Substitution series of an antibody Fv designed against a mitochondrial acyl carrier protein

The target was the carrier domain of the mitochondrial acyl carrier protein from Neurospora crassa.

Target sequence: DEVFSRIAQVLSGFDKVNDPKNITETAHFANDLGLDSLDTVEVVMAIEEEFSIEIPDKDADQIHSVDKAVEYILSQP

Starting Fv, with heavy (HC) and light (LC) chains each numbered sequentially: VH: QVQLVQSGAEVKKPGASVKVSCKAFGYNFEGSAIHWVRQAPGQGLEWVGWIIISIDDTRYAQKFQGRVTMTRDTSISTAYMELSRLRSDDTAVYYCARGFFTRRRIEVSWGQGTMVTVSS VL: DIQMTQSPSSVSASVGDRVTIACQASQYIANKLNWYQQRPGKAPQLLIYKASTLASGVPSRFSGSGSGTDFTLTINSLQPEDFATYYCQQDLSLPYTFGGGTKLEIK

Structure prediction before any mutation:
Amino acid sequence: DEVFSRIAQVLSGFDKVNDPKNITETAHFANDLGLDSLDTVEVVMAIEEEFSIEIPDKDADQIHSVDKAVEYILSQP
Amino acid sequence: QVQLVQSGAEVKKPGASVKVSCKAFGYNFEGSAIHWVRQAPGQGLEWVGWIIISIDDTRYAQKFQGRVTMTRDTSISTAYMELSRLRSDDTAVYYCARGFFTRRRIEVSWGQGTMVTVSS
Amino acid sequence: DIQMTQSPSSVSASVGDRVTIACQASQYIANKLNWYQQRPGKAPQLLIYKASTLASGVPSRFSGSGSGTDFTLTINSLQPEDFATYYCQQDLSLPYTFGGGTKLEIK
Repeated sequence: DEVFSRIAQVLSGFDKVNDPKNITETAHFANDLGLDSLDTVEVVMAIEEEFSIEIPDKDADQIHSVDKAVEYILSQP
Repeated sequence: QVQLVQSGAEVKKPGASVKVSCKAFGYNFEGSAIHWVRQAPGQGLEWVGWIIISIDDTRYAQKFQGRVTMTRDTSISTAYMELSRLRSDDTAVYYCARGFFTRRRIEVSWGQGTMVTVSS
Repeated sequence: DIQMTQSPSSVSASVGDRVTIACQASQYIANKLNWYQQRPGKAPQLLIYKASTLASGVPSRFSGSGSGTDFTLTINSLQPEDFATYYCQQDLSLPYTFGGGTKLEIK
């Protein structure tokens, strides 16, 4: 869908992703994409910017995979 | 450094198809998306769609849905846009463009453009 | 689709002038507004993204402002190389859409 596609576009250009082919609908940022905790913060920030939303720290701490990011975006009013 | 080289100009009759190529140099081809944007003579810019190279994910503007197909061949670092059932108002320069995100900046690199002329 | 309206469609100015170009979105787009410069016979080039952030290598005489629906590109102290066509473009939602362009000509 459009939300996944936009997140995948952002991730495909992120130089810390180990292999862009690993960007799947359920990819885990650390386990599948090889991102460390600082990189994960950068990804969540890039998603905030792409969708023009603010993600509170408590919610951002729970977003560790593509599907969780999609779920969060879709839950916003 | 980053370079996108497109195929040459095409002249087509209405009803035909055209396939434009965009060969990438100087970066990891699978690490970005390729956008296609067209510009009719004397007119502004129009987004046609994109392809996310690594996962072969495509999105097209609705007006092109059903007539456009974007593909890629990663073995030769080349993206393609094919537009079918051409009509005179498809006459335009077609550009490919690559977006690149880093932690610090966004960069966009464009191909030189491919003129497609559709005339009866 | 989000419609982008630019004004003026053309402007004549002299080297050293200050020029302002407006862009209006048909609906709220937050700061998801980019500006491109296109010289005659060339591909467009990114000038500003996120409404006000200068792209790499862009001189500081360019600035962008605005949020929501109304956006402005300003060129302070116009230089000869700035005579080109400028396009705004929204990237909040697909399809991405461009303004009709503003042609900046030498007076």

All structures and effects on binding were computed with a model rather than measured.

The first variant, HC I52Y, replaced a CDR-H2 isoleucine that lay against S5, A8 and Q9 on a target helix. Predicted binding was far weaker than for the starting design, which remained the incumbent. The variant could not be placed on the target with confidence, so its contacts were unknown, but the tyrosine ring was plausibly too large to fit against the helix.

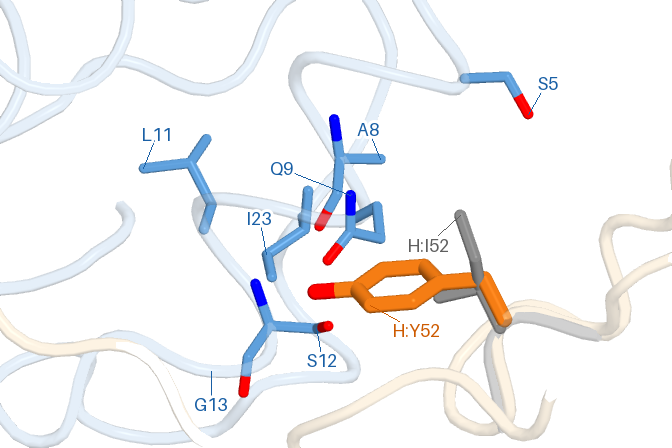
HC I52Y overlaid on the earlier pose, with the old side chain gray, the new one orange and target residues, including S5, A8 and Q9, blue. Each close-up shows one of several predicted models, with close polar atoms joined by dashes; only those that persist from model to model count as bonds in the text.

HC S54L altered a CDR-H2 serine that touched target P20 and hydrogen-bonded to its backbone. The substitution greatly weakened predicted binding and was dropped. No reliable binding geometry emerged; the target surface around P20 may have left too little room for leucine.

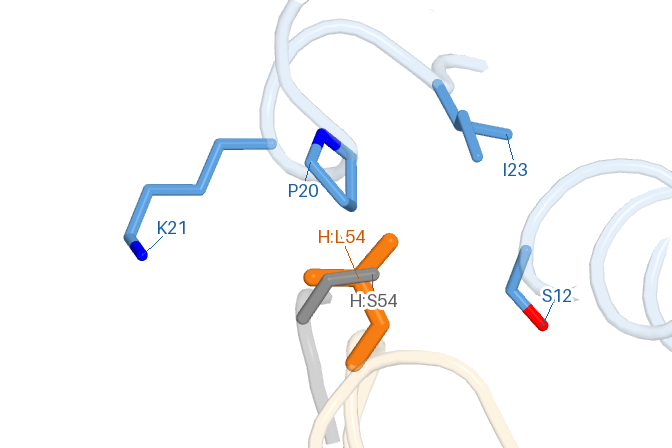
HC S54L with target S12, P20, K21 and I23.

In CDR-L3, LC S93W enlarged a serine that only grazed target E2 and R6. Predicted binding was essentially unchanged, and the incumbent was kept. The tryptophan rested against E2, but HC F101 lost its packing with target Q9, and LC K32 lost some contact with target E49 and E50. These changes may have cancelled out.

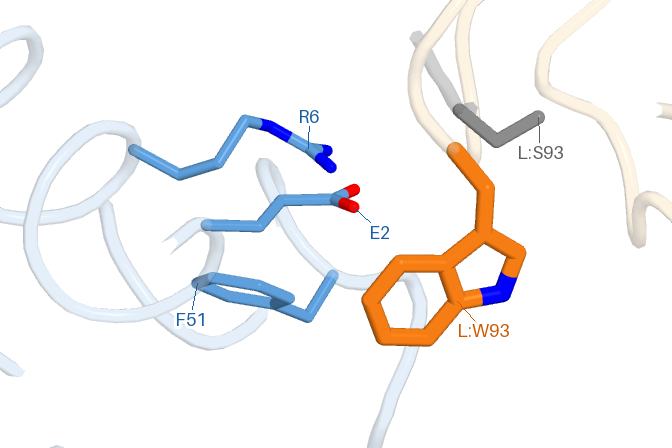
LC S93W with target E2, R6 and F51.

HC S32G removed a CDR-H1 side chain that had only marginal contact with target S12. Predicted binding was stronger, and the variant became the incumbent. The glycine formed a hydrogen bond with S12, backbone to backbone, suggesting that a smaller, more flexible residue let the loop settle closer to the helix.

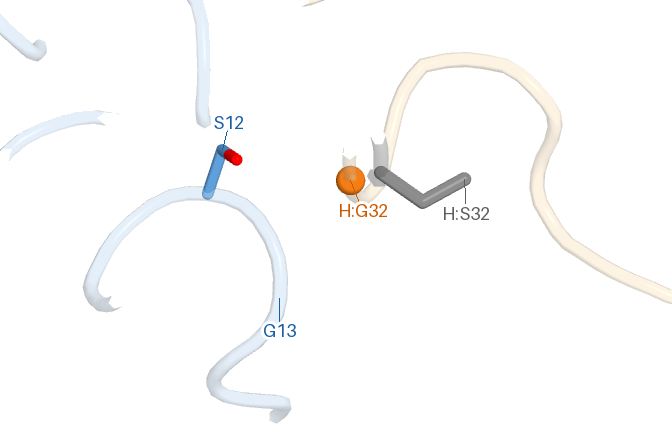
HC S32G with target S12 and G13.

HC S54A/F100L changed both the serine that touched target P20 and K21, hydrogen-bonding to the P20 backbone, and a CDR-H3 phenylalanine that scarcely reached target G13. The pair gave much stronger predicted binding and was carried forward. The alanine still sat against P20 without the hydrogen bond, and the leucine packed against G13, although the salt bridge from LC K50 to target E49 disappeared. A better steric fit was the likely cause, but the contributions of the two substitutions could not be separated.

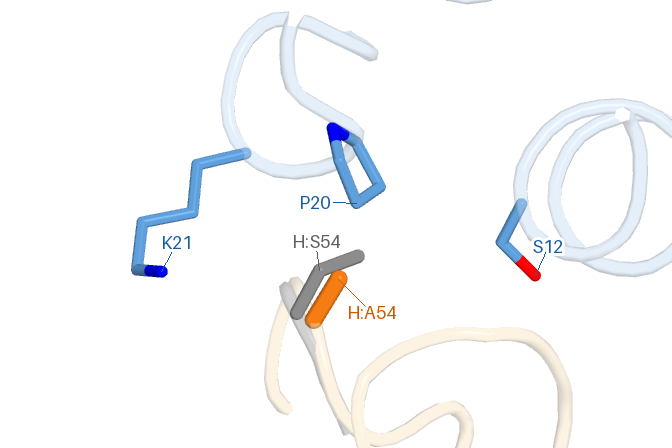
HC S54A with target S12, P20 and K21.

LC N31Y/K32E altered neighboring CDR-L1 residues. The asparagine had brushed target S52, while the lysine had hydrogen-bonded to the backbone of target E49 and E50 and touched E50 and S52, close to the like-charged R6. Predicted binding weakened, and the pair was discarded. The tyrosine found no lasting contact, the glutamate engaged only S52, by packing and a hydrogen bond, and HC G32 lost its bond to target S12. Glutamate probably suited this acidic helix end poorly, though its effect was not isolated.

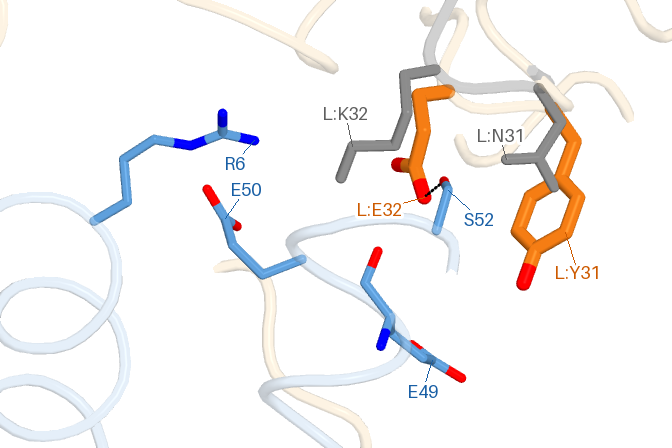
LC N31Y/K32E with target R6, E49, E50 and S52.

HC G32A/A33T replaced the glycine whose backbone bonded to target S12 and an alanine in slight contact with target Q9. No clear difference in predicted binding followed, so the incumbent stood. HC A32 had no steady contact and HC L100 no longer packed against target G13, whereas the threonine packed against Q9 and LC K50 regained its salt bridge to target E49. The gains may have offset the losses.

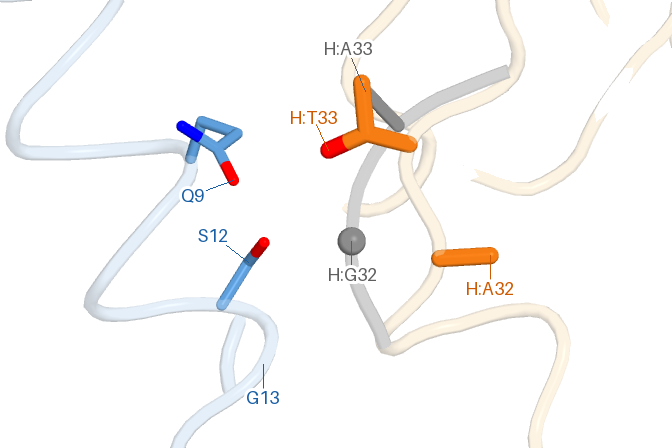
HC G32A/A33T with target Q9, S12 and G13.

LC D91W/S93D changed a CDR-L3 aspartate whose backbone hydrogen-bonded to target R6, together with the serine lying loosely beside target E2 and R6. Binding was predicted to be weaker, and neither substitution was kept. The tryptophan only skimmed R6 and E50, while the new aspartate formed a salt bridge with R6 but lay near the negatively charged E2. Backbone hydrogen bonds from LC positions 91 and 94 and HC G32 were lost, as was HC L100 packing, suggesting a shift in pose that the new charge pairing could not repay.

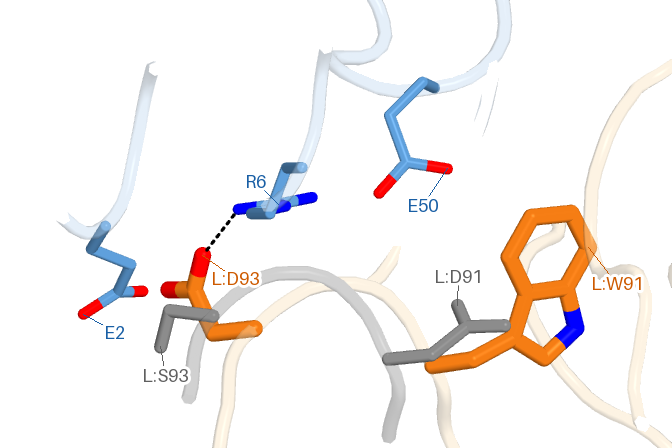
LC D91W/S93D with target E2, R6 and E50.

In CDR-H2, HC A54M/R59Q replaced the alanine resting on target P20 and an arginine that packed against target D1 and S5, hydrogen-bonding to S5 and the D1 backbone. Predicted binding became far weaker, leaving the incumbent in place. The methionine reached target S12, V17, N18 and P20, while the glutamine kept only the bond to S5. HC E30 lost its salt bridge to target K21, and HC I52 lost its packing with target A8. The methionine may have displaced its neighbors, but loss of the arginine could equally have been responsible.

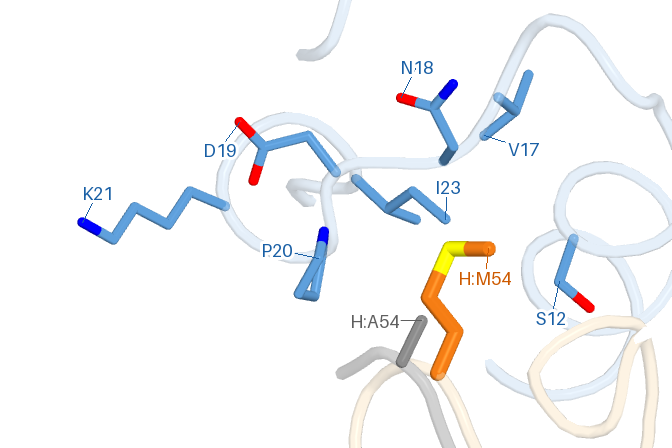
HC A54M with target residues including S12, V17, N18 and P20.

HC G32L/R59H exchanged the glycine bonded to target S12 and the same arginine spanning target D1 and S5. This variant was set aside with much weaker predicted binding. The leucine held no stable contact, the histidine merely grazed target E2, and HC I52 again lost target A8, among other rearrangements. Crowding in CDR-H1, loss of the arginine's reach, or both could account for the result.

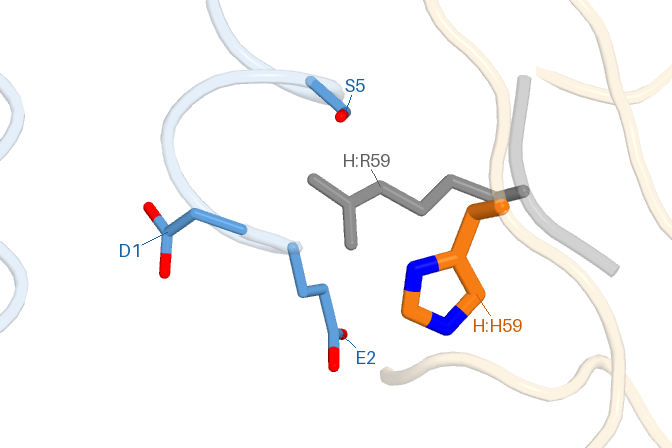
HC R59H with target D1, E2 and S5.

LC K32R/L92Y changed the lysine bonded to the backbone of target E49 and E50 and a CDR-L3 leucine whose own backbone bonded to target R6. Predicted binding stayed about level, and the pair was not adopted. The arginine preserved the lysine's hydrogen bonds and formed a salt bridge with E50 while losing S52, and the tyrosine kept the bond to R6. The tolerance probably reflected a conserved positive charge at one position and a main-chain contact at the other.

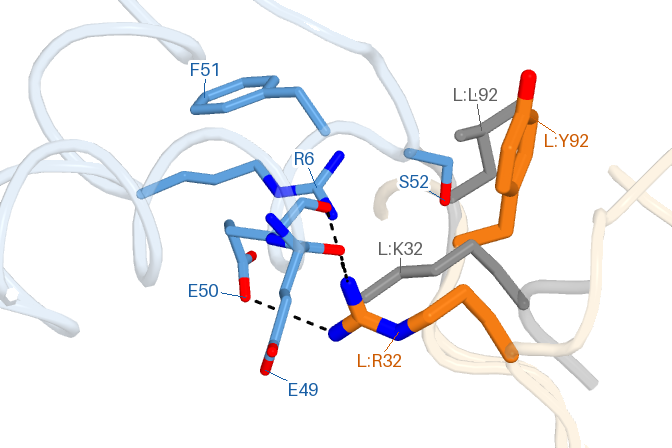
LC K32R/L92Y with target R6, E49, E50, F51 and S52.

HC E30D shortened a CDR-H1 glutamate that formed a salt bridge with target K21 while lying near the acidic D19. The effect on predicted binding was negligible, and glutamate was retained. Aspartate kept the salt bridge without the close approach to D19, suggesting that either acid could serve here.

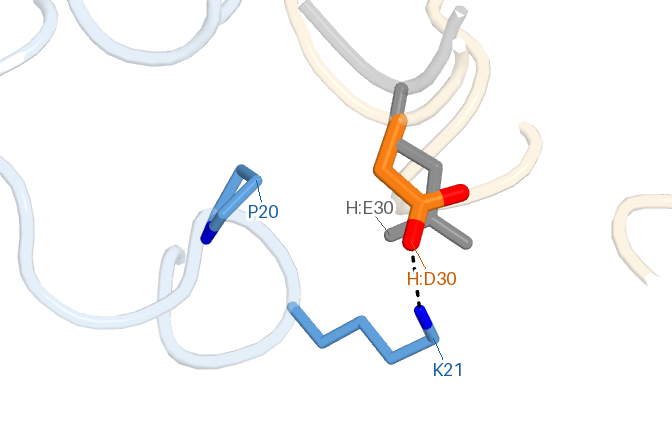
HC E30D with target P20 and K21.

HC E30K reversed the charge of that same partner of target K21. Far weaker binding was predicted, and the incumbent was unchanged. The lysine lost the salt bridge and had only glancing contact with target S12 and P20. Taken with the aspartate variant, this implied that negative charge facing K21 mattered more than side-chain length.

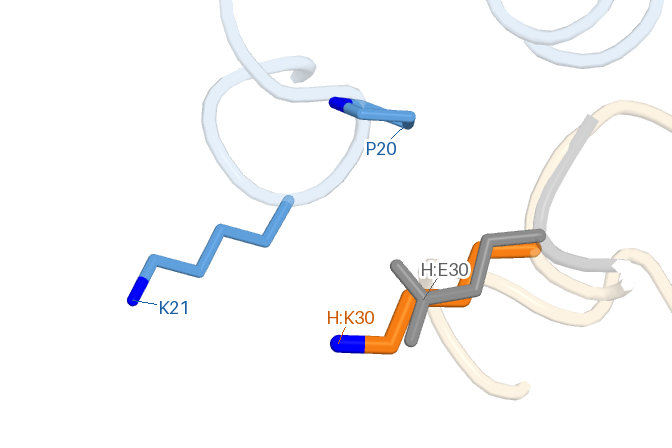
HC E30K with target P20 and K21.

In CDR-H3, HC R103M replaced an arginine that, in the incumbent, lay against target M45 and formed a salt bridge with E49. Predicted binding was comparable, and the arginine stayed. The methionine had no persistent contact with the target, so the arginine's interactions apparently contributed little, perhaps because a salt bridge must compete with hydration of its charges.

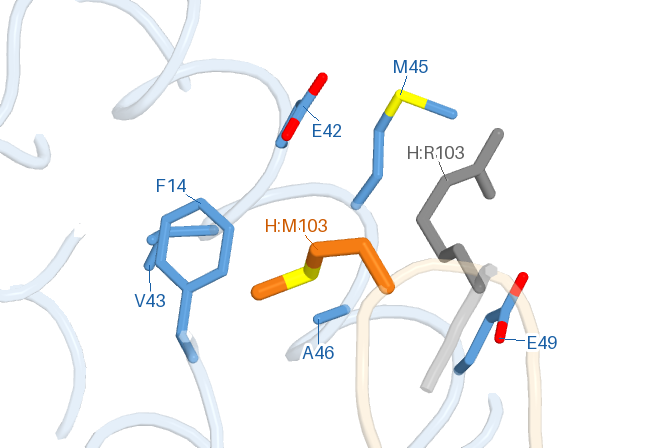
HC R103M with target residues including E42, M45, A46 and E49.

HC G31R added a long side chain at a CDR-H1 glycine that had only light contact with target S12 and G13. It strengthened predicted binding and was incorporated into the incumbent. The arginine hydrogen-bonded to the backbone of target F14 and V17 and packed against D15 and P20. Its length and hydrogen-bond donors probably let it engage loop carbonyls beyond the reach of glycine.

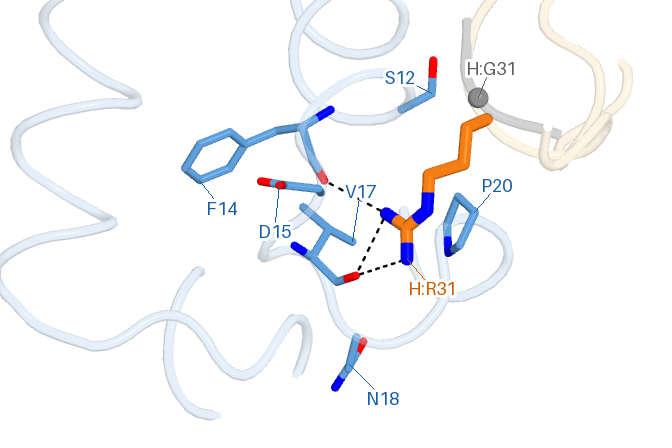
HC G31R with target residues including F14, D15, V17 and P20.

HC F101P replaced a CDR-H3 phenylalanine that by then only brushed target Q9. Predicted binding hardly moved, and the substitution was not carried forward. The proline touched Q9 just as lightly, suggesting that the aromatic ring added little to the interface.

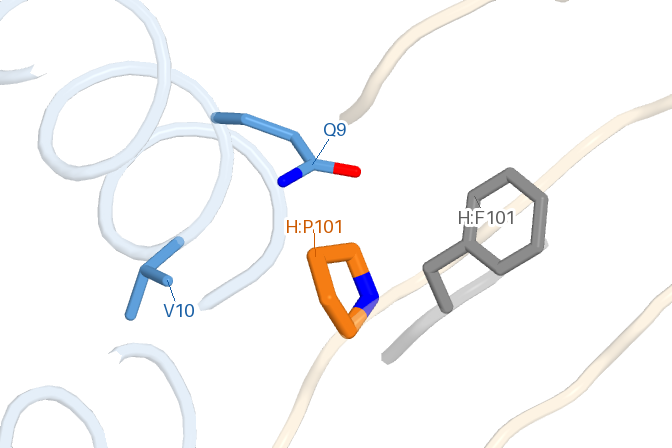
HC F101P with target Q9 and V10, the earlier binder overlaid on the new pose.

HC R31I put a branched hydrophobic residue in place of the arginine that bonded to target F14 and V17 and touched D15 and P20. Predicted binding was weaker, so the arginine was kept. Like the original glycine, the isoleucine only skimmed target S12 and G13, supporting the inference that this position benefited from reach and hydrogen bonding rather than bulk alone.

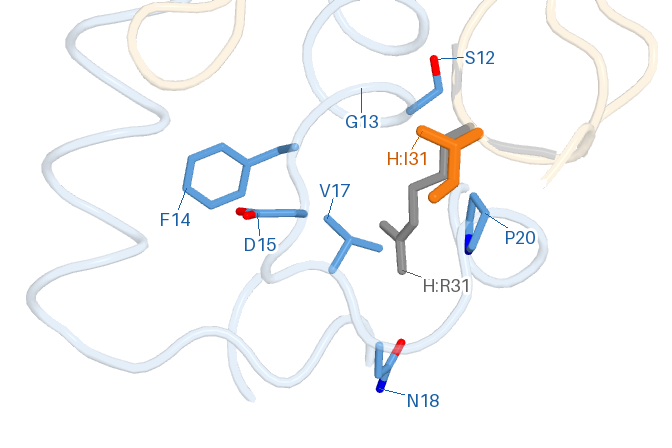
HC R31I with target residues including S12, G13, F14 and V17.

HC I55D/LC Y96R replaced a CDR-H2 isoleucine nestled against target F4, K21 and I23 and a CDR-L3 tyrosine in faint contact with target E50. The combination made predicted binding far weaker and was rejected. No dependable pose was obtained, so contacts could not explain the result. Placing a carboxylate against a largely nonpolar patch was a plausible cost, although the arginine may also have contributed.

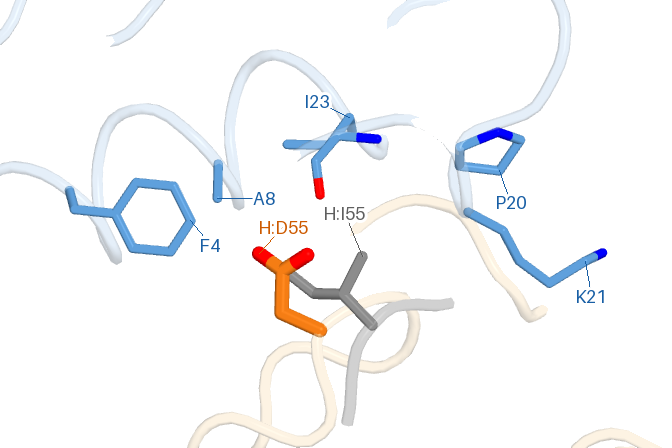
HC I55D overlaid on the earlier pose, with target F4, A8, P20, K21 and I23.

The best-ranked design carried HC G31R/S32G/S54A/F100L with an unchanged LC. Its interface was modelled with confidence, and its predicted binding was far stronger than that of the starting design.

Final sequence: VH: QVQLVQSGAEVKKPGASVKVSCKAFGYNFERGAIHWVRQAPGQGLEWVGWIIIAIDDTRYAQKFQGRVTMTRDTSISTAYMELSRLRSDDTAVYYCARGLFTRRRIEVSWGQGTMVTVSS VL: DIQMTQSPSSVSASVGDRVTIACQASQYIANKLNWYQQRPGKAPQLLIYKASTLASGVPSRFSGSGSGTDFTLTINSLQPEDFATYYCQQDLSLPYTFGGGTKLEIK

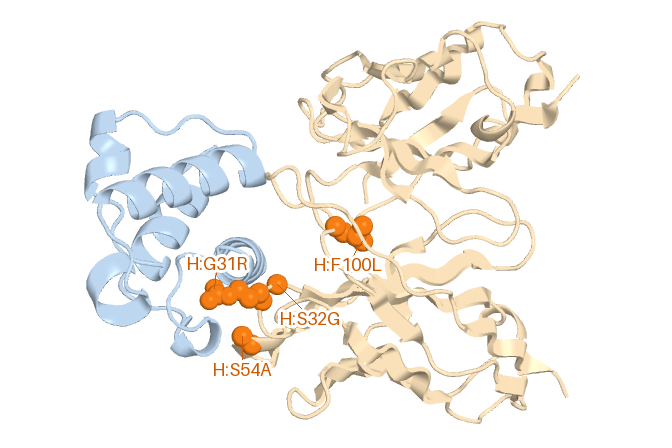
The final complex, with the target pale blue, the binder pale orange and side chains differing from the start shown as orange spheres.

Overall, the predictions favored a binder whose CDR-H1 and CDR-H2 fitted closely along the target from D1 to I23. In CDR-H1, this meant an acid at HC 30 facing target K21, arginine at HC 31 reaching the backbone of target F14 and V17, and a very small residue at HC 32 beside target S12. In CDR-H2, it meant isoleucine at HC 52 against the helix and a small residue at HC 54 against target P20. Paired substitutions gave less direct support for alanine at HC 54, leucine at HC 100, a nonpolar side chain at HC 55 against target F4 and I23, arginine at HC 59 across target D1 and S5, and a basic residue at LC 32 near target E49 and E50. HC W50 and D57 also contacted the helix in the model but were never varied.

The predictions disfavored bulky replacements at HC 52 and 54, lysine at HC 30 and isoleucine at HC 31, as well as combinations that removed HC R59, put an acid at HC 55 or LC 32, or introduced LC D91W/S93D. HC F101P, HC R103M and LC S93W made little difference, suggesting that the interface depended less on those side chains.